# Designing a minibinder for a DM13 domain-containing protein

The target is a DM13 domain-containing protein from Cloeon dipterum.

Target sequence: MGEWQIASGGSVPDNAFRAGSDGNPVYVIKAWHEGDLLPGKLASGSAYVPYGGAEIKKDDYEVLLGSNYSWVGHHPSAPLPGNVVPGGQTASGETLYIAHVSIDGVDVIGKFHPSNGKAYIPYFGKELHYENYEILVRN

Starting binder: QEEEEEEDQEELIELIREMKKEMNKSEFFKLLDEVPKEMRRRSGGKYSLKAIVKFMRKFFKKFLKKR

Co-folded model of the target and the binder:
């Protein structure tokens, strides 16, 4: 389980978890969209979540706090670690997890959707999908 | 169809890699912000991976001519 703080307008709490970099710090967020609570990224003053094939900008979101987290490699056939951090849920109640992919040194945060067997990340206005990614665990 | 989508995704990633080699950080971050905005404006919020690759190739070609 993680601690989350409500934020808006691109703001970042002082103790936000530094999840990576795209040239600037990248943070983990979650935000409501169309009945889903979606994990995503906050980068360069904007929060984005992956939904419906697209990168969706959100003005209101929650930011993950703290530093006791690690990324571990994962693929859909692997069991979830016992210390996995839940990142949200679909409108039907399926838990979504926090996924990370590095694209040529750019860290991108999105969702792992167990029933779809894919991680989805918001990048360049699109929702990209991967079957090899990292998931966030609490140390 | 899934194979076509994966090929389009790989093409986008490769194009971004090529553009990063020719752009400084400021130029690339500006691209990250502006391209999705323009694609949403043209398409009303939906566009294919092929459409964004095509748009970015035209942008990159113009960018290289200005150097």
């Amino acid at each position: 389980m993680g601690e989350w703080q409500i934020a808006s307008g691109g703001s970042v709490p002082d103790n936000a978890f530094r999840a990576g970099s795209d040239g600037n710090p990248v943070y983990v967020i979650k935000a409501w969209h169309e009945g889903d609570l979606l994990p995503g990224k906050l980068a360069s003053g904007s929060a984005y979540v992956p939904y419906g094939g697209a990168e969706i900008k959100k003005d209101d979101y929650e930011v993950l706090l703290g530093s006791n987290y690690s990324w571990v490699g994962h693929h859909p056939s692997a069991p979830l670690p016992g210390n996995v951090v839940p990142g949200g849920q679909t409108a039907s109640g399926e838990t979504l997890y926090i996924a990370h992919v590095s694209i040529d040194g750019v860290d991108v945060i999105g969702k792992f959707h167990p029933s779809n067997g894919k991680a989805y990340i918001p990048y360049f206005g699109k929702e990209l999908h991967y079957e090899n990614y990292e998931i966030l665990v609490r140390n | 169809q899934e194979e076509e989508e994966e090929e389009d995704q790989e093409e986008l990633i490769e194009l971004i890699r090529e553009m990063k080699k020719e752009m400084n950080k400021s130029e690339f971050f500006k691209l990250l912000d502006e391209v999705p905005k323009e694609m949403r404006r043209r398409s009303g919020g939906k566009y294919s991976l092929k459409a964004i690759v095509k748009f970015m190739r035209k942008f990159f070609k113009k960018f290289l001519k200005k150097r």

Nothing here was measured: all structures and effects on binding are computed predictions.

## Leu12Phe and Pro36Leu

True or false: this mutant is predicted to bind less tightly than the starting design.

Result: False; it is predicted to bind far more tightly, and both changes are kept. In the binder's first helix, Leu12 has no stable contact, whereas Phe12 rests against target Tyr123, Phe124, Lys126 and Leu128. In the second helix, Leu36 retains proline's contact with target Gly125 but loses Phe124. A broad ring plausibly suits this largely nonpolar patch, though the paired changes and a shifted pose leave the credit uncertain.

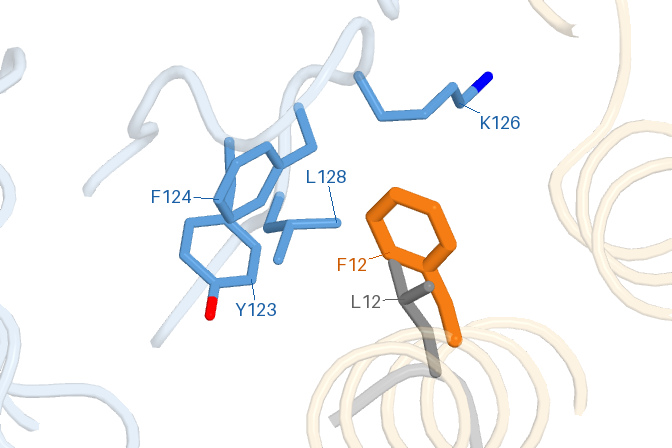
Leu12Phe beside target Tyr123, Phe124, Lys126 and Leu128, with the old side chain gray, the new one orange and target residues blue. These views use one predicted model apiece and draw its polar contacts as dashes; only those that persist from model to model count as bonds in the text.

## Ile13Tyr and Arg17His

Do these changes hurt predicted binding?

Result: Yes, badly. In the best design so far, binder Ile13 lies against target Ile103, Tyr123 and Leu128, and Arg17 forms a salt bridge with target Asp104. The mutant cannot be placed reliably. Tyrosine may be too bulky, or histidine too short and weakly charged.

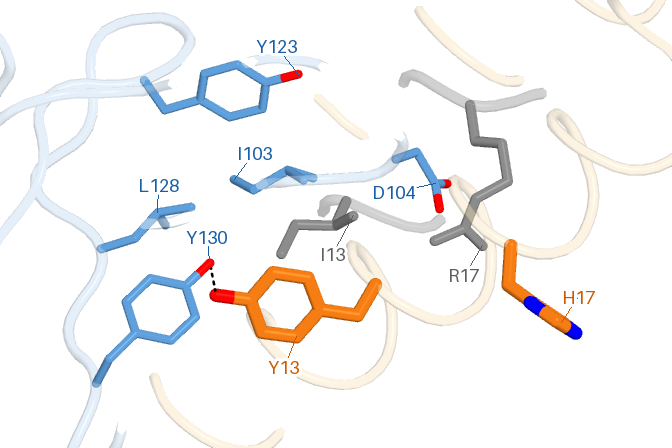
Ile13Tyr and Arg17His with target Ile103, Asp104, Tyr123, Leu128 and Tyr130.

## Gln9Asn and Leu49Met

Would these changes make the binder better?

Result: Probably not; it looks much worse, with no dependable binding position. Binder Gln9 ordinarily touches target Leu128 and hydrogen-bonds to the His129 backbone, while Leu49, in the third helix, meets target Lys126. Asparagine, one carbon shorter than glutamine, may not reach that backbone.

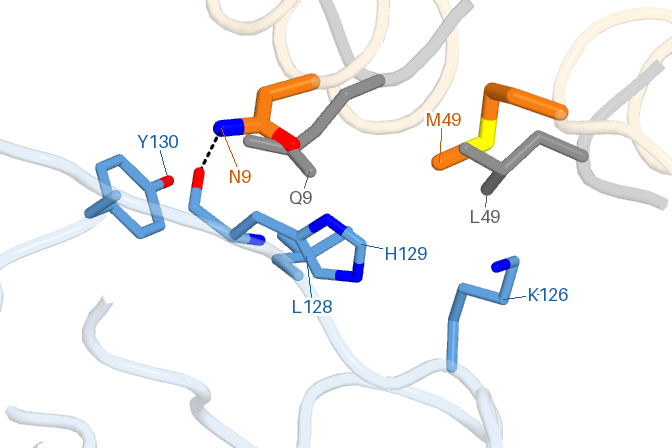
Gln9Asn and Leu49Met with target Lys126, Leu128, His129 and Tyr130.

## Glu2Ser

Does this change compromise predicted binding relative to the best design so far?

Result: Yes, severely. Near the binder's N-terminus, Glu2 forms a salt bridge with target Lys118, despite the like-charged Glu131 nearby. Serine holds no lasting contact. The pose shifts, and binder Leu36 and Tyr47 lose interactions with target Gly125, suggesting that the acid helps position the binder.

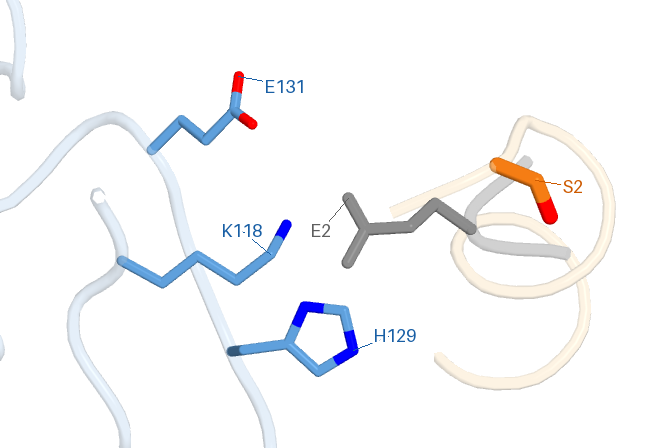
Glu2Ser near target Lys118, His129 and Glu131.

## Phe29Ile

True or false: this mutant is predicted to bind less tightly than the best design so far.

Result: False; predicted binding is roughly equal, and Phe29 stays. Its ring, on the binder's second helix, leans on target Phe124, which isoleucine only grazes. A new hydrogen bond from binder Lys25 to target Ser44 may compensate.

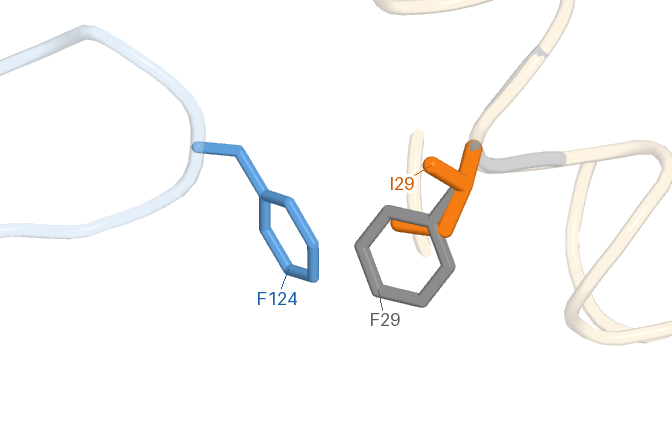
Phe29Ile next to target Phe124.

## Glu6Thr and Leu49Met

Do these changes hurt predicted binding?

Result: No, it is essentially unchanged, and neither is kept. Binder residue 6 only brushes target His129 either way, and Met49 takes over leucine's contact with target Lys126. Methionine's acceptability here points to Gln9Asn as the likelier cause of the earlier loss.

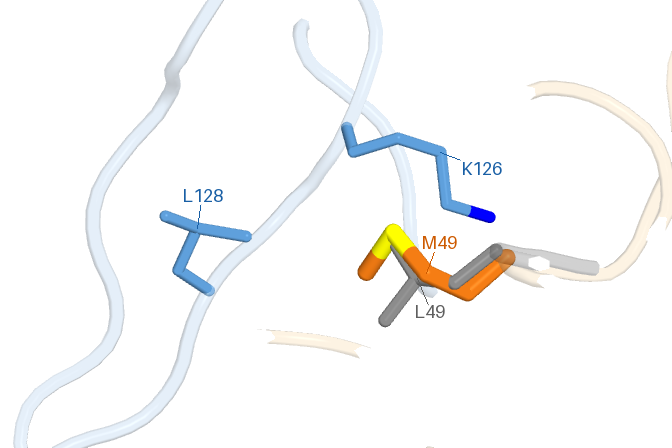
Leu49Met with target Lys126 and Leu128.

## Ile13Val and Phe29Tyr

Would these changes make the binder better?

Result: Probably, yes; this becomes the best design so far. The smaller Val13 trades isoleucine's packing for glancing contacts with target Ile103, Asp104, Leu128 and Tyr130. Binder Tyr29 keeps a ring on target Phe124 and adds a hydrogen bond to Glu55, while binder Lys25 gains a salt bridge with target Asp22. These polar links may outweigh the lost packing, but neither change is tested alone.

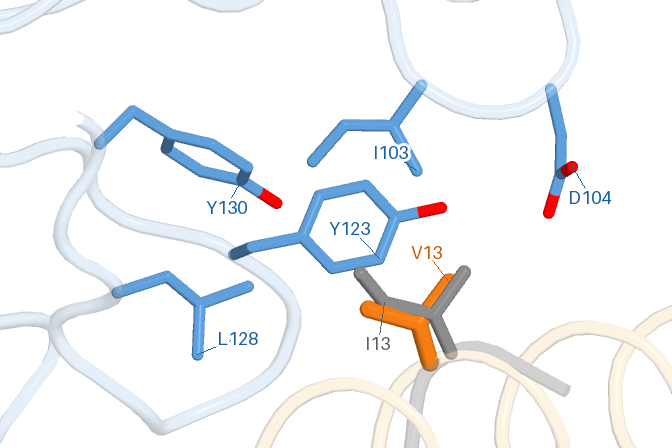
Ile13Val among target Ile103, Asp104, Tyr123, Leu128 and Tyr130.

## Arg17Lys and Phe28Ser

Do these changes compromise predicted binding relative to the best design so far?

Result: Yes, heavily. Binder Lys17 still touches target Asp104 but lacks arginine's salt bridge, so positive charge alone does not preserve it. Binder Ser28 still meets target Phe124, with much less nonpolar surface than phenylalanine. Either loss could be responsible.

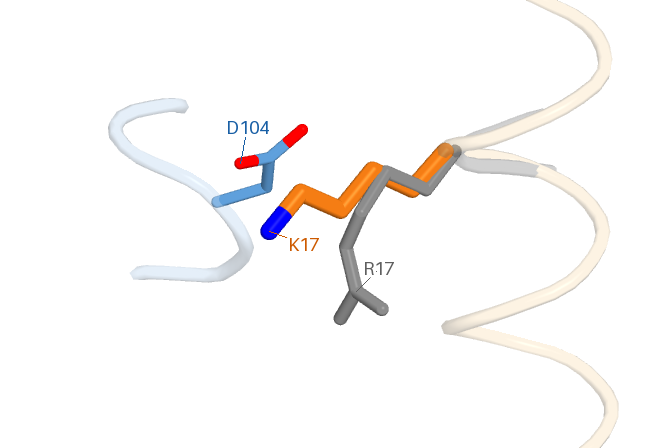
Arg17Lys beside target Asp104.

## Phe12Glu and Ile16Leu

True or false: this mutant is predicted to bind less tightly than the best design so far.

Result: True, far less tightly, and no trustworthy pose emerges. Binder Phe12 ordinarily covers target Phe124, Lys126 and Leu128, with Ile16 against Tyr123 and Phe124. Replacing a ring with a charge in this greasy patch seems the greater disruption, although leucine's different branching may contribute.

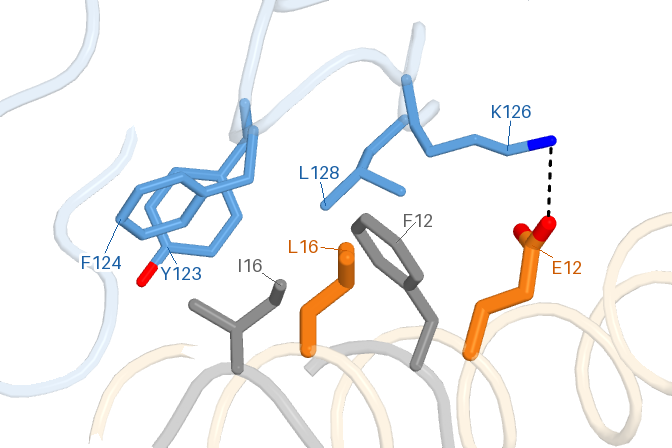
Phe12Glu and Ile16Leu with target Tyr123, Phe124, Lys126 and Leu128.

## Gln9Met and Tyr29Asn

Do these changes hurt predicted binding?

Result: Yes, greatly. Binder Met9 lies along target Leu128, His129 and Tyr130 but loses glutamine's hydrogen bond to the His129 backbone. Binder Asn29 gives up tyrosine's contacts with target Glu55 and Phe124, and the salt bridge from binder Lys25 disappears. Extra packing apparently cannot repay these losses.

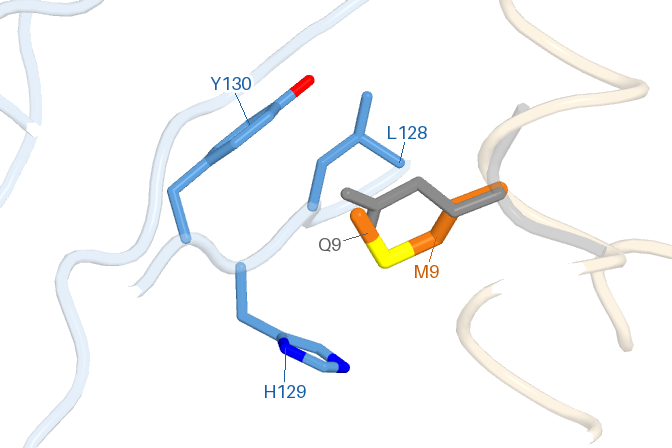
Gln9Met alongside target Leu128, His129 and Tyr130.

## Tyr29Ala and Leu49Gln

Would these changes make the binder better?

Result: Probably not; it looks far worse. Binder Ala29 no longer reaches target Glu55 or Phe124. Polar Gln49 meets target Gly53 instead of Lys126, whose hydrocarbon stem plausibly prefers leucine or methionine. Either change could explain the drop.

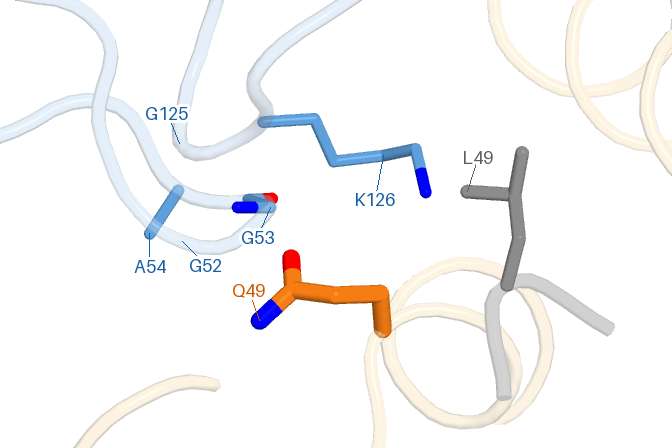
Leu49Gln with target Gly52, Gly53, Ala54, Gly125 and Lys126.

## Lys37Glu

Does this change compromise predicted binding relative to the best design so far?

Result: No, it matches it, and Lys37 stays. Neither side chain at this second-helix position has a steady hold on the target, which probably explains why reversing the charge matters so little.

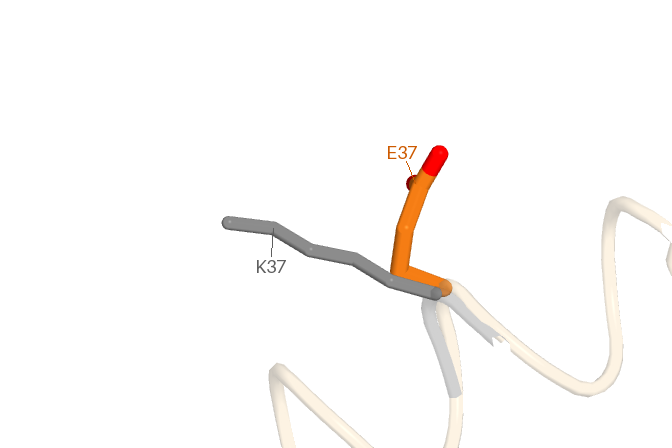
Lys37Glu, with no target residue close enough to draw.

## Leu32Ile

True or false: this mutant is predicted to bind less tightly than the best design so far.

Result: False; it is predicted to bind more tightly, and the change is kept. Binder Leu32 only skims target Phe124 and Gly125, whereas Ile32 settles against Phe124, perhaps because branching nearer the backbone fits the ring better. The gain may be partly indirect: binder Glu3 now touches target Lys118 and hydrogen-bonds to Tyr120, although Lys25 loses its salt bridge.

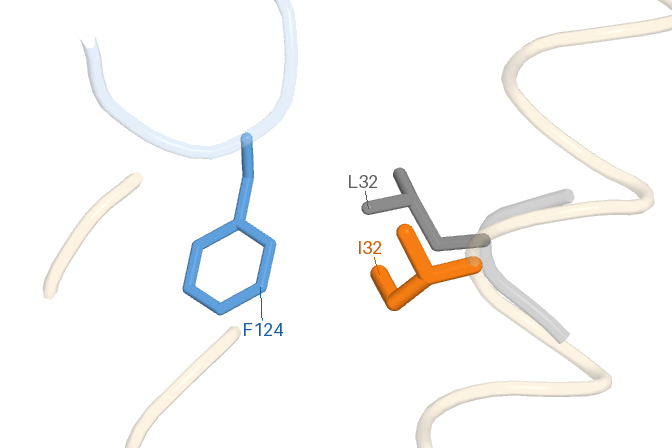
Leu32Ile beside target Phe124, with the old binder laid onto the new pose.

## Lys20Arg and Ser48Thr

Do these changes hurt predicted binding?

Result: No, it is essentially unchanged, and neither is kept. Binder Lys20 grazes target Val106, Tyr123 and Phe124, and arginine grazes only Phe124. In a binder loop, residue 48 brushes target Lys126 either way. Both positions seem peripheral.

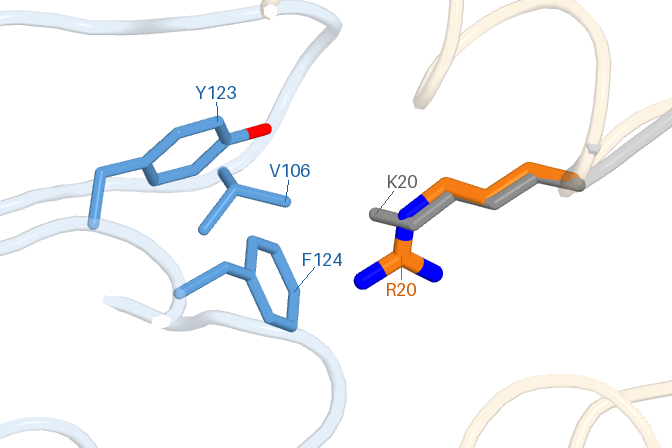
Lys20Arg near target Val106, Tyr123 and Phe124.

## Ser48Thr and Lys61Leu

Would these changes make the binder better?

Result: Probably not; it looks unchanged, so neither is adopted. Threonine's extra methyl leaves the contact with target Lys126 faint. Binder residue 61, in the third helix, engages the target as neither lysine nor leucine.

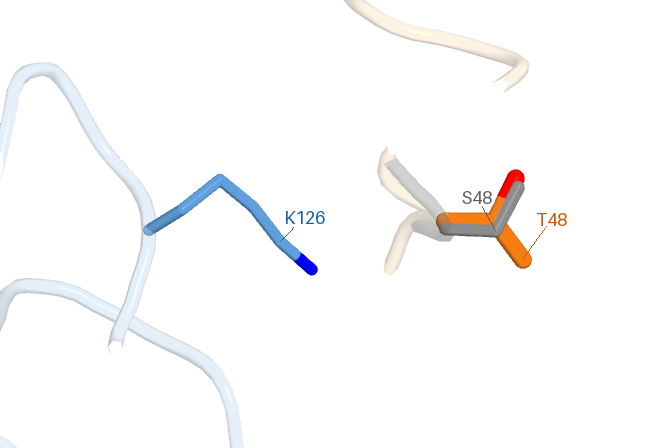
Ser48Thr beside target Lys126.

## Lys20Arg

Does this change alone compromise predicted binding relative to the best design so far?

Result: No, it matches it, and Lys20 stays. Arginine keeps the charge and only light contact with target Val106 and Phe124, apparently finding no new partner.

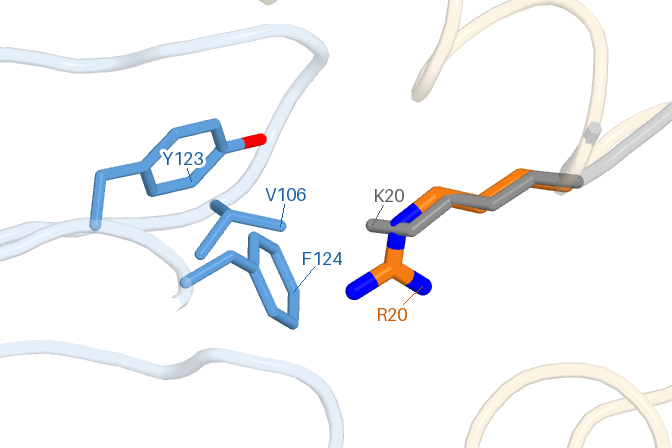
Lys20Arg with target Val106, Tyr123 and Phe124.

## Glu6Val and Ser48Thr

True or false: this mutant is predicted to bind less tightly than the best design so far.

Result: False; predicted binding is roughly equal, and neither change is kept. Binder Val6 skims target His129 as glutamate does, and Thr48 remains at the fringe of target Lys126. Such faint contacts seem indifferent to these swaps.

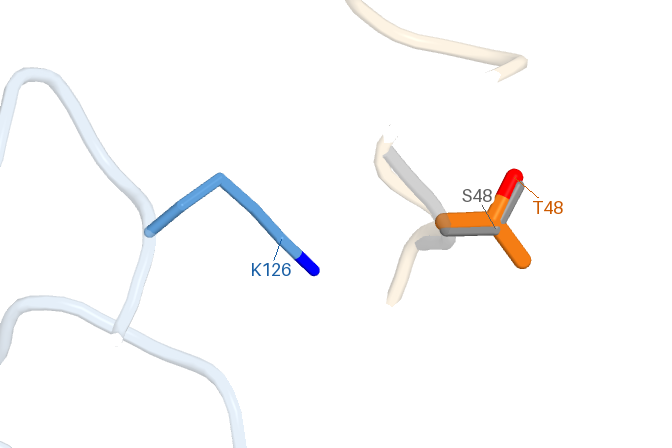
Ser48Thr near target Lys126.

## Val53Ile

Does this change hurt predicted binding?

Result: No, it is essentially unchanged, and Val53 stays. Neither side chain at this third-helix position engages the target. Binder Glu3 loses its contacts with target Lys118 and Tyr120 at no evident cost, so they may be dispensable.

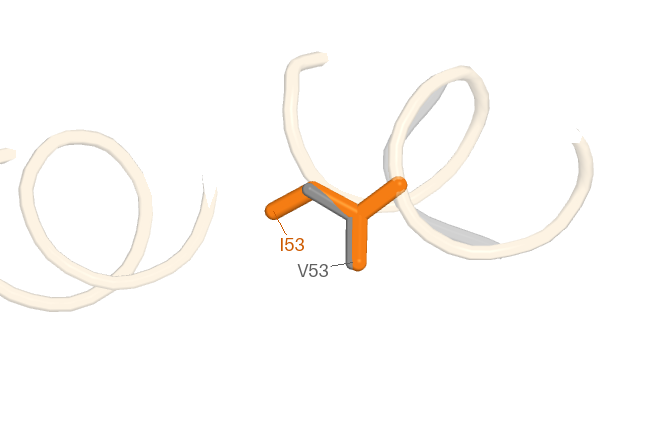
Val53Ile, with no target residue within drawing range.

## The final design

The best design overall carries Leu12Phe, Ile13Val, Phe29Tyr, Leu32Ile and Pro36Leu. It is predicted to bind far better than the starting design, with a confidently modelled interface.

Final binder: QEEEEEEDQEEFVELIREMKKEMNKSEFYKLIDEVLKEMRRRSGGKYSLKAIVKFMRKFFKKFLKKR

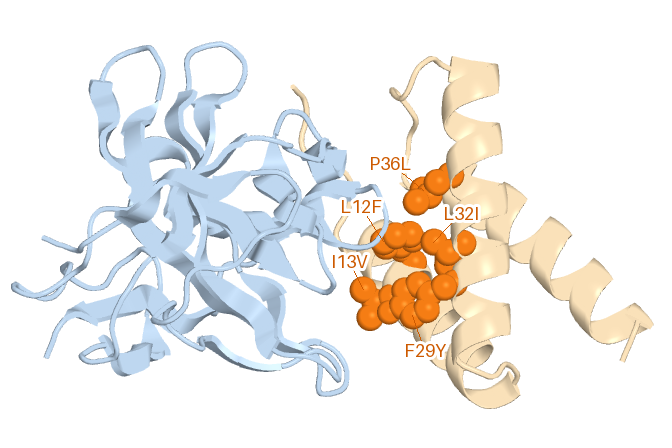
The final complex, with the target pale blue, the binder pale orange and side chains that differ from the start as orange spheres.

## What this target wants from a binder

The predictions favor nonpolar side chains around the target's Phe124 loop and neighboring strand residues Tyr123, Lys126 and Leu128. Binder Phe12, Ile16, Phe28, Tyr29 and Ile32 surround Phe124, with only Ile32's benefit shown by a lone change. Position 29 appears to need bulk, though its hydrogen bond to target Glu55 does not persist in the final model. Leucine or methionine at binder position 49 suits target Lys126.

They also favor polar anchors around this patch: binder Gln9 to the target's His129 backbone, Arg17 to Asp104, and Tyr47 to Gly125 and Lys126. An acidic N-terminus looks useful, with binder Glu3 by target Lys118 and Tyr120, and Glu4 paired with Lys126. Binder positions 6, 20, 37, 48, 53 and 61 tolerate the changes tried, without predicted gain.

The predictions argue against removing the acid at binder position 2. Less certainly, because these changes come in pairs, they discourage replacing Gln9 or Arg17, putting a charge at 12 or a large ring at 13, shrinking 28 or 29 to a small side chain, and making 49 polar.